# Side-chain preferences of a minibinder against a DUF1876 protein

The starting design is a 94-residue helical minibinder that lays its first and fourth helices against the strands and an adjoining loop of its target, a DUF1876 domain-containing protein from Actinomycetota.

Target sequence: MTHTWNVTVQLFDADDLVREGRLTTAHAVLTTSAGTTLEAHGEARRNPDDPPVPEIGEELATARALRDLADRLLAATSDDIAAFEHHPVHLDA

Starting design: SEAEELADKLIKHLKKVADVYGDPAAIKQYEELKEALREIAAASRNLKEFIRRMKEKVEELSKAPNPPVSVRFMLYQAGSLLDDAEEALEAEEQ

Predicted structure:
Amino acid sequence: MTHTWNVTVQLFDADDLVREGRLTTAHAVLTTSAGTTLEAHGEARRNPDDPPVPEIGEELATARALRDLADRLLAATSDDIAAFEHHPVHLDA
Amino acid sequence: SEAEELADKLIKHLKKVADVYGDPAAIKQYEELKEALREIAAASRNLKEFIRRMKEKVEELSKAPNPPVSVRFMLYQAGSLLDDAEEALEAEEQ
């Protein structure tokens, strides 16, 4: 039996709201085949003095969001195992 | 005022977030945030007070139980942008 899980990443840019610069935020959402969702986010900031390469900000924000999502999934797995076995567990990442 | 200018920028950005997700809960949260941003900006003496009061409002809204992911992200984004604005303001006070 094959199960399909989906991860979507949406990227939002916030140009200089108060000062010069750029904030890129990635919102990652995992949806399991059972309909359960986990979400995470990552940010990347570009200062005015940084090279103006937009893709670096998007790549960094996305990488951070996906890392956070993986950590949250591991935490959820640890909680599920602990509830089943009635003691704390630690899973290697 | 500077507070009203920041409020307008936040409203514009949060509308983009609401439009991306498009679900009724996200749209409702956007409208509530828009109203709060305008009211608090008009009532605040300066930008620092506006940021403080809006961060408190976002925290209050974030206590709602079991929001959909769209609403959770919208509130996170609002808080993150307010933190960014606060940091920039503190840098100017040097």

On binder helix 1, Val17, Val20 and Tyr21 gather around target Phe12. From helix 4, Phe73 lies across target Phe12, Thr25, His27 and His41, while Arg72, Tyr76 and Ser80 make polar contacts with the target's Glu39 or Glu43. Both helices also meet the target loop at Leu17 and Val18.

All structures and outcomes here are computed rather than measured, with each substitution's effect inferred from a predicted interface. Each step alters the reference, the best binder up to that point.

## 1. His13→Met

His13→Met lowers predicted affinity. In the reference, this helix 1 histidine rests against target Ala14. A flexible chain may be a poor replacement for its flat ring, but the variant cannot be placed reliably on the target, so the cause is uncertain.

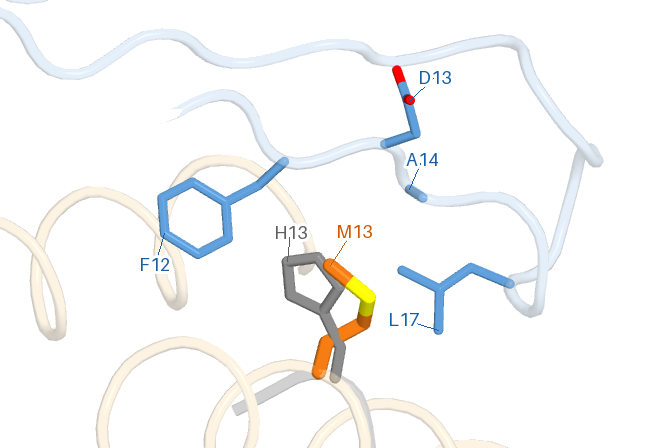
His13→Met, with the old side chain in gray, the new one in orange, and target Phe12, Asp13, Ala14 and Leu17 in blue. In every panel, a dashed line is a polar contact in that particular model; some don't hold up in repeat predictions, and the text doesn't count them.

## 2. Val20→Phe + Tyr76→His

Val20→Phe + Tyr76→His comes out behind in the prediction. Binder Val20 touches target Phe12, while Tyr76 lies against target His41 and hydrogen-bonds to Glu43. Phenylalanine could crowd the first site and histidine could fall short at the second, but no dependable model of the complex is available to show either.

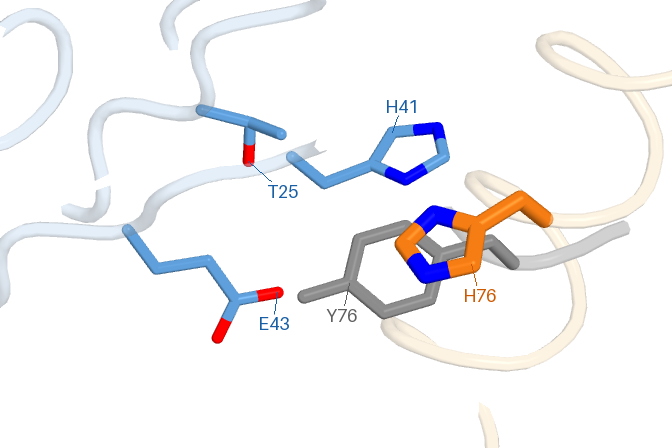
Tyr76→His beside target Thr25, His41 and Glu43.

## 3. Val20→Ser + Tyr21→Ala

Val20→Ser + Tyr21→Ala produces a large predicted loss. Both original residues cover target Phe12, and the tyrosine also contacts target Gln10 and hydrogen-bonds to His27. The variant's placement is uncertain, but its smaller side chains presumably give up hydrophobic cover, and alanine has no hydroxyl for the hydrogen bond.

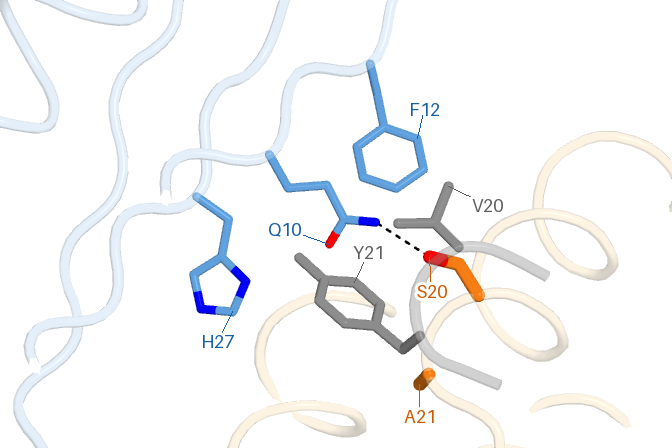
Val20→Ser + Tyr21→Ala near target Gln10, Phe12 and His27.

## 4. Val69→Phe + Gln77→Leu

Val69→Phe + Gln77→Leu leaves predicted affinity about level. Where valine meets only target Glu39, phenylalanine also reaches Val29, Thr37 and Leu38. Leucine stays against target Thr25 but cannot make glutamine's hydrogen bond. The effects may cancel or may both be small, and neither substitution is kept.

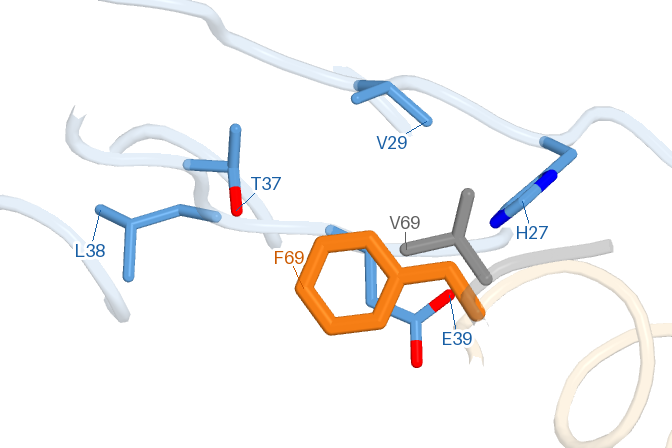
Val69→Phe with target Val29, Thr37, Leu38 and Glu39.

## 5. Gln77→Ala

Gln77→Ala is predicted to diminish binding. Glutamine both touches and hydrogen-bonds to target Thr25, whereas alanine makes no lasting contact, although binder Tyr76 now meets that threonine. Since leucine is tolerated in step 4, reach may matter more than the hydrogen bond, unless the accompanying phenylalanine masks a cost there.

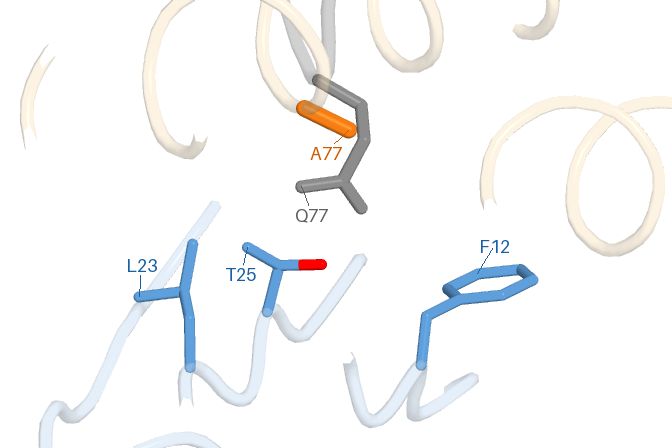
Gln77→Ala facing target Phe12, Leu23 and Thr25.

## 6. Val17→Arg + Tyr76→Gln

With Val17→Arg + Tyr76→Gln, predicted affinity is much lower. A long, charged side chain replaces the valine on target Phe12, and the aromatic ring against target His41 disappears. Either could disrupt packing, but the prediction yields no trustworthy arrangement from which to judge.

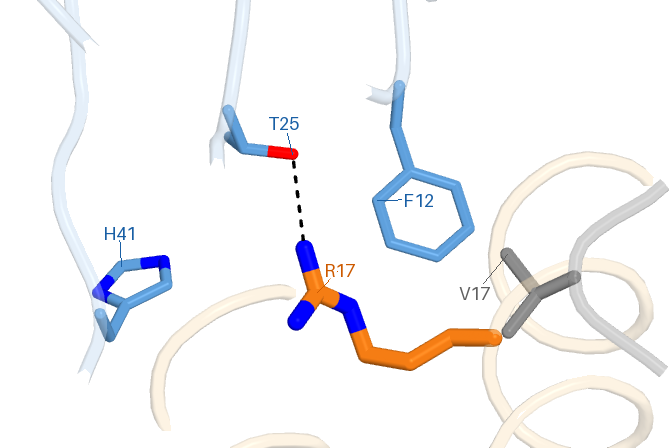
Val17→Arg with target Phe12, Thr25 and His41.

## 7. Ala88→Gly

Ala88→Gly gives a predicted gain and enters the reference. Alanine sits against target Val18 and Arg19, which glycine only grazes. Meanwhile, binder Leu81 gains contact with target Ala14, and binder Ala85 with target Leu17. Removing the methyl group may let this end of helix 4 settle more comfortably against the loop.

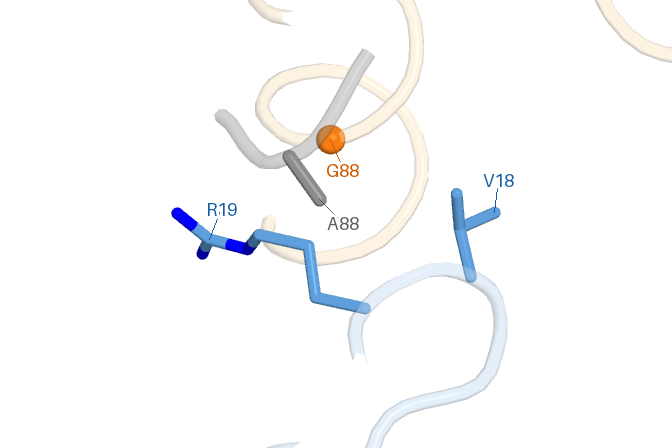
Ala88→Gly next to target Val18 and Arg19.

## 8. Val69→Pro + Asp84→Met

Val69→Pro + Asp84→Met comes out ahead in the prediction, and both substitutions are carried forward. Proline keeps valine's contact with target Glu39. Binder Asp84 forms a salt bridge with target Arg45 but lies near the negative charge of target Asp16. Methionine lies against both and also reaches target Leu23. Relieving repulsion while adding nonpolar contact plausibly outweighs the lost bridge, although the proline's share cannot be separated.

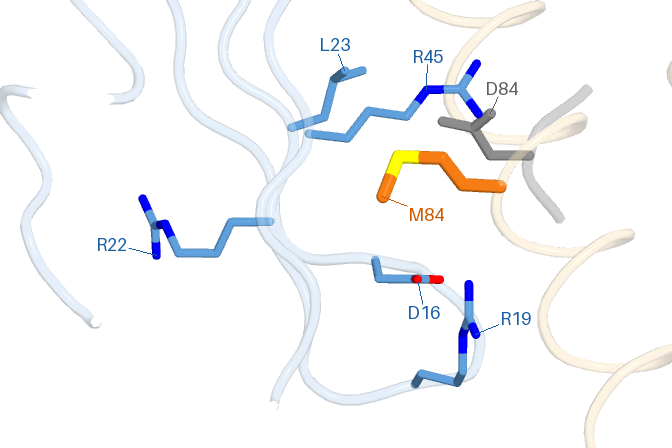
Asp84→Met among target Asp16, Leu23 and Arg45.

## 9. Ser80→Ala + Ala85→Ser

Ser80→Ala + Ala85→Ser brings a predicted loss against the new reference. Binder Ser80 hydrogen-bonds to target Glu43, whereas alanine makes only glancing contacts. At binder position 85, serine still meets target Leu17 but sets a hydroxyl beside a hydrophobic side chain. Both changes appear to match polarity less well.

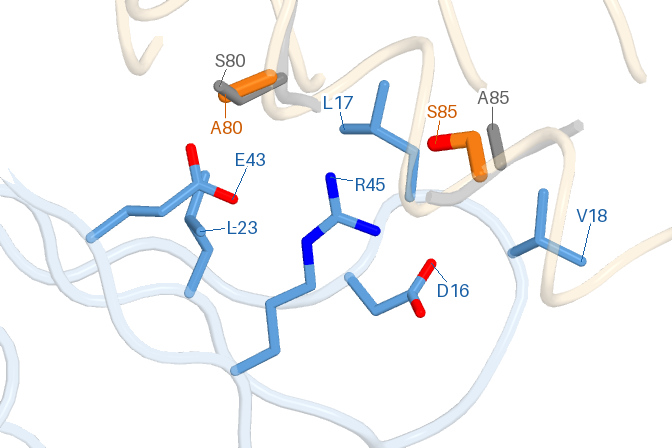
Ser80→Ala + Ala85→Ser with target Leu17, Leu23, Glu43 and Arg45.

## 10. Leu6→Phe + Met84→Ile

After Leu6→Phe + Met84→Ile, predicted affinity is lower. Phenylalanine retains leucine's contact with target Leu17, though binder Lys9 loses its hydrogen bond to that residue's backbone. Isoleucine holds target Leu23 and Arg45 but no longer reaches Asp16. Methionine's longer, unbranched chain may fit better, but either substitution could be responsible.

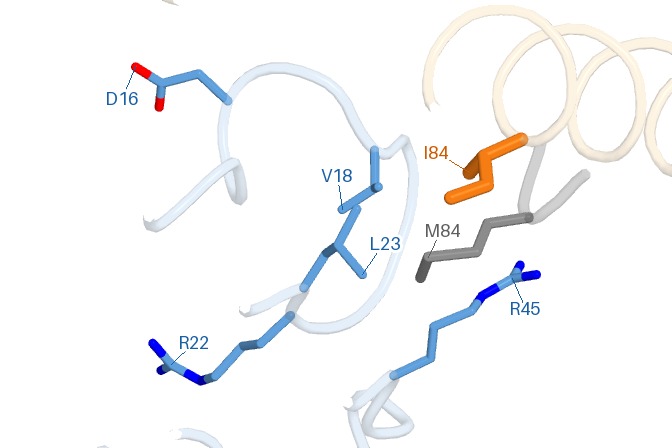
Met84→Ile near target Asp16, Leu23 and Arg45.

## 11. Arg45→Ser + Arg72→Glu

Arg45→Ser + Arg72→Glu makes little difference to predicted binding, and the reference stands. The binder's own position 45 lies in a loop and has no persistent target contact in either form. At binder position 72, a salt bridge with target Glu39 gives way to neighbouring like charges. The contacts do not explain this tolerance, though the bridge may simply contribute little.

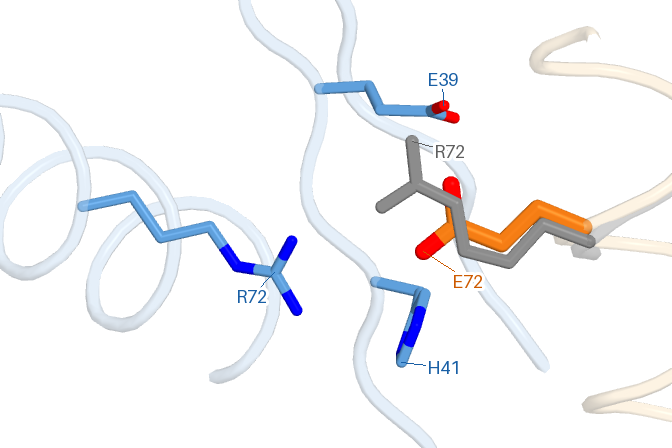
Binder Arg72→Glu with the target's Glu39, His41 and Arg72.

## 12. His13→Tyr

His13→Tyr is roughly neutral in the prediction and is not retained. Tyrosine rests on target Ala14 as histidine does. Set beside the predicted loss with methionine in step 1, this suggests that the site prefers a flat ring.

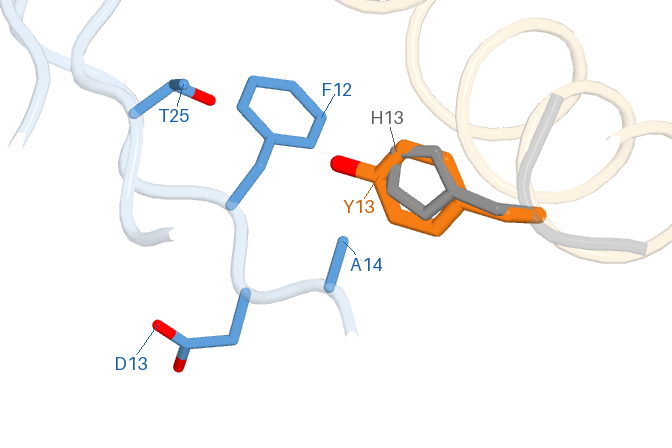
His13→Tyr beside target Phe12, Asp13 and Ala14.

## 13. Val17→Pro + Ala85→Ile

Val17→Pro + Ala85→Ile is predicted to boost binding and becomes the reference. Isoleucine extends alanine's contact with target Leu17 to Val18, a good chemical match for this hydrophobic pair. Proline stays on target Phe12, but contacts along helix 1 shift. Binder His13 and Lys16 gain hydrogen bonds to the target backbone at Asp15 and Asp13, respectively, while binder Lys9 releases target Leu17. Proline may reshape the helix, though neither substitution is tested alone.

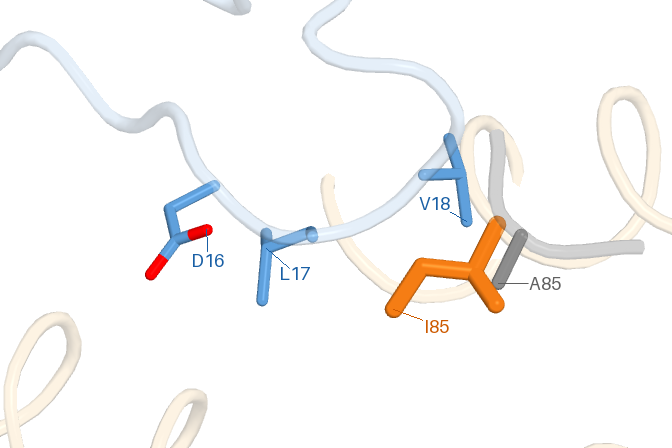
Ala85→Ile alongside target Asp16, Leu17 and Val18.

## 14. Tyr30→Phe + Arg72→Lys

With Tyr30→Phe + Arg72→Lys, predicted affinity is essentially unchanged, so the reference stays. Neither ring at position 30, on binder helix 2, engages the target consistently. Lysine preserves the positive charge and the salt bridge to target Glu39, as befits a conservative exchange.

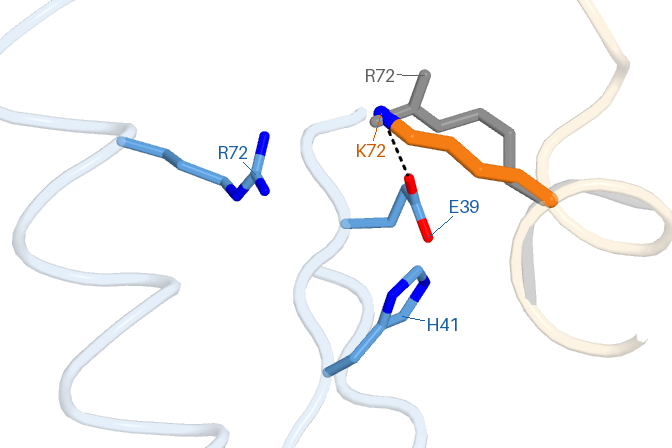
Binder Arg72→Lys with the target's Glu39, His41 and Arg72.

## 15. Ser80→Val

Ser80→Val falls behind in the prediction. Valine touches target Leu23 and Glu43 but cannot reproduce serine's hydrogen bond to the glutamate. Binder His13 also loses its bond to the backbone of target Asp15. Together with step 9, this single substitution points to a useful role for the serine hydroxyl.

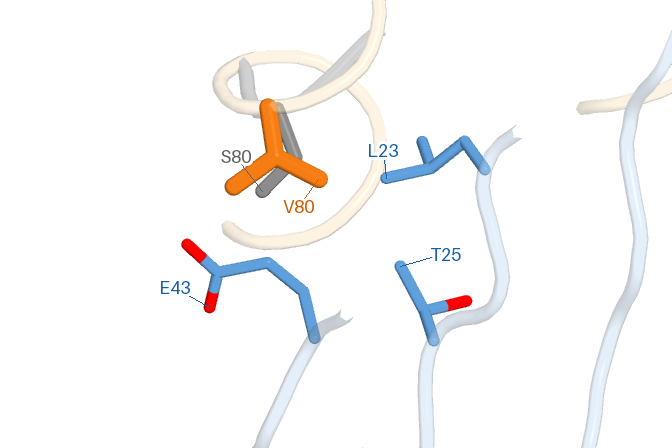
Ser80→Val facing target Leu23, Thr25 and Glu43.

## 16. Arg72→Lys + Phe73→Ser

Arg72→Lys + Phe73→Ser is predicted to diminish binding sharply. Binder Phe73 spans target Phe12, Thr25, Ala26, His27 and His41, whereas serine reaches only His27, to which it hydrogen-bonds. Lysine keeps the bridge to target Glu39 and is tolerated in step 14, so loss of the ring's broad coverage is the likely cause.

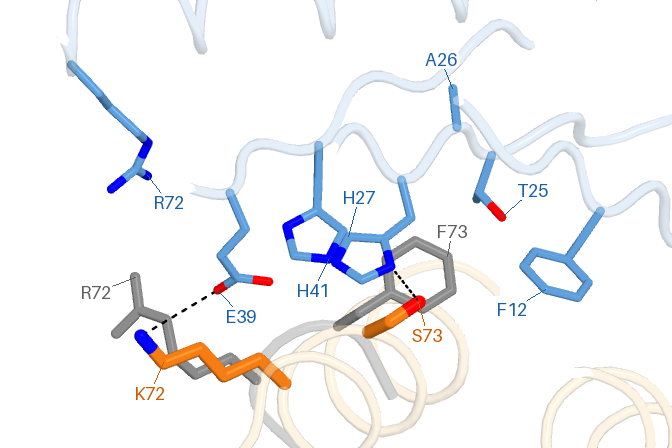
Arg72→Lys + Phe73→Ser with target Phe12, Thr25, His27, Glu39 and His41.

## 17. Pro17→Val + Pro69→Phe

Pro17→Val + Pro69→Phe comes out far behind in the prediction. Valine still touches target Phe12, and phenylalanine adds target Val29, Thr37 and Leu38 to the Glu39 contact. However, the hydrogen bonds to the target backbone at Asp13 and Asp15 disappear. Both incoming residues are tolerated in earlier designs, so the size of the loss is not fully explained, but one or both prolines may help position the helices.

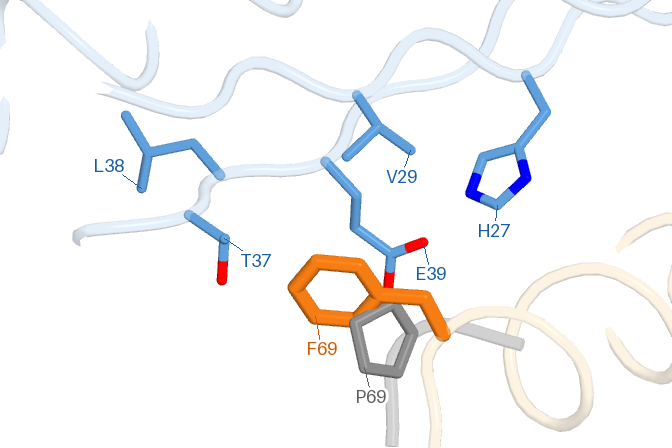
Pro69→Phe near target Val29, Thr37, Leu38 and Glu39.

## The final design and what the target wants

The best design is that of step 13, whose predicted affinity is far higher than the starting design's. It carries Val17→Pro + Val69→Pro + Asp84→Met + Ala85→Ile + Ala88→Gly.

Final design: SEAEELADKLIKHLKKPADVYGDPAAIKQYEELKEALREIAAASRNLKEFIRRMKEKVEELSKAPNPPPSVRFMLYQAGSLLDMIEEGLEAEEQ

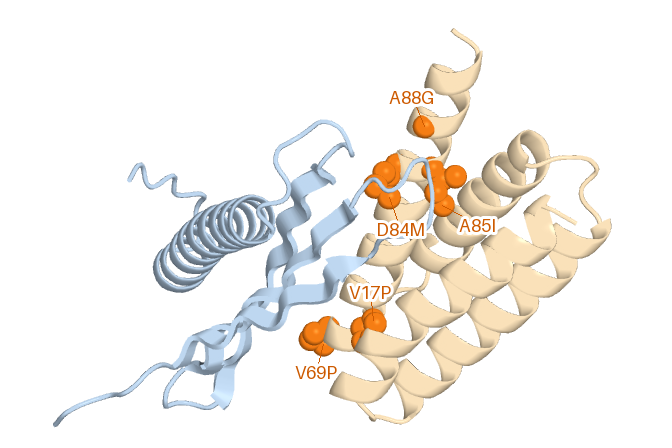
The final complex, with the target in pale blue, the binder in pale orange and the side chains that differ from the start as orange spheres.

Over the target's strands, the predictions favor aromatic and nonpolar cover, most clearly from binder Phe73 and, on the evidence of paired substitutions, from Val20, Tyr21 and Tyr76. They also favor a ring at binder position 13, enough length at 77 to reach target Thr25, and a small hydrogen-bond donor at 80 for target Glu43. Toward the target loop, the preferred binder combination is methionine at 84, isoleucine at 85 and glycine at 88. Prolines at 17 and 69 accompany predicted gains, although only the glycine's benefit is shown in isolation.

Binder position 72 appears to accept either charge, and a larger side chain at 69 brings no evident benefit despite its wider contacts. The predictions disfavor designs that strip rings from the interface, put small polar or charged residues in place of the nonpolar ones around target Phe12, or remove the serine hydroxyl facing target Glu43.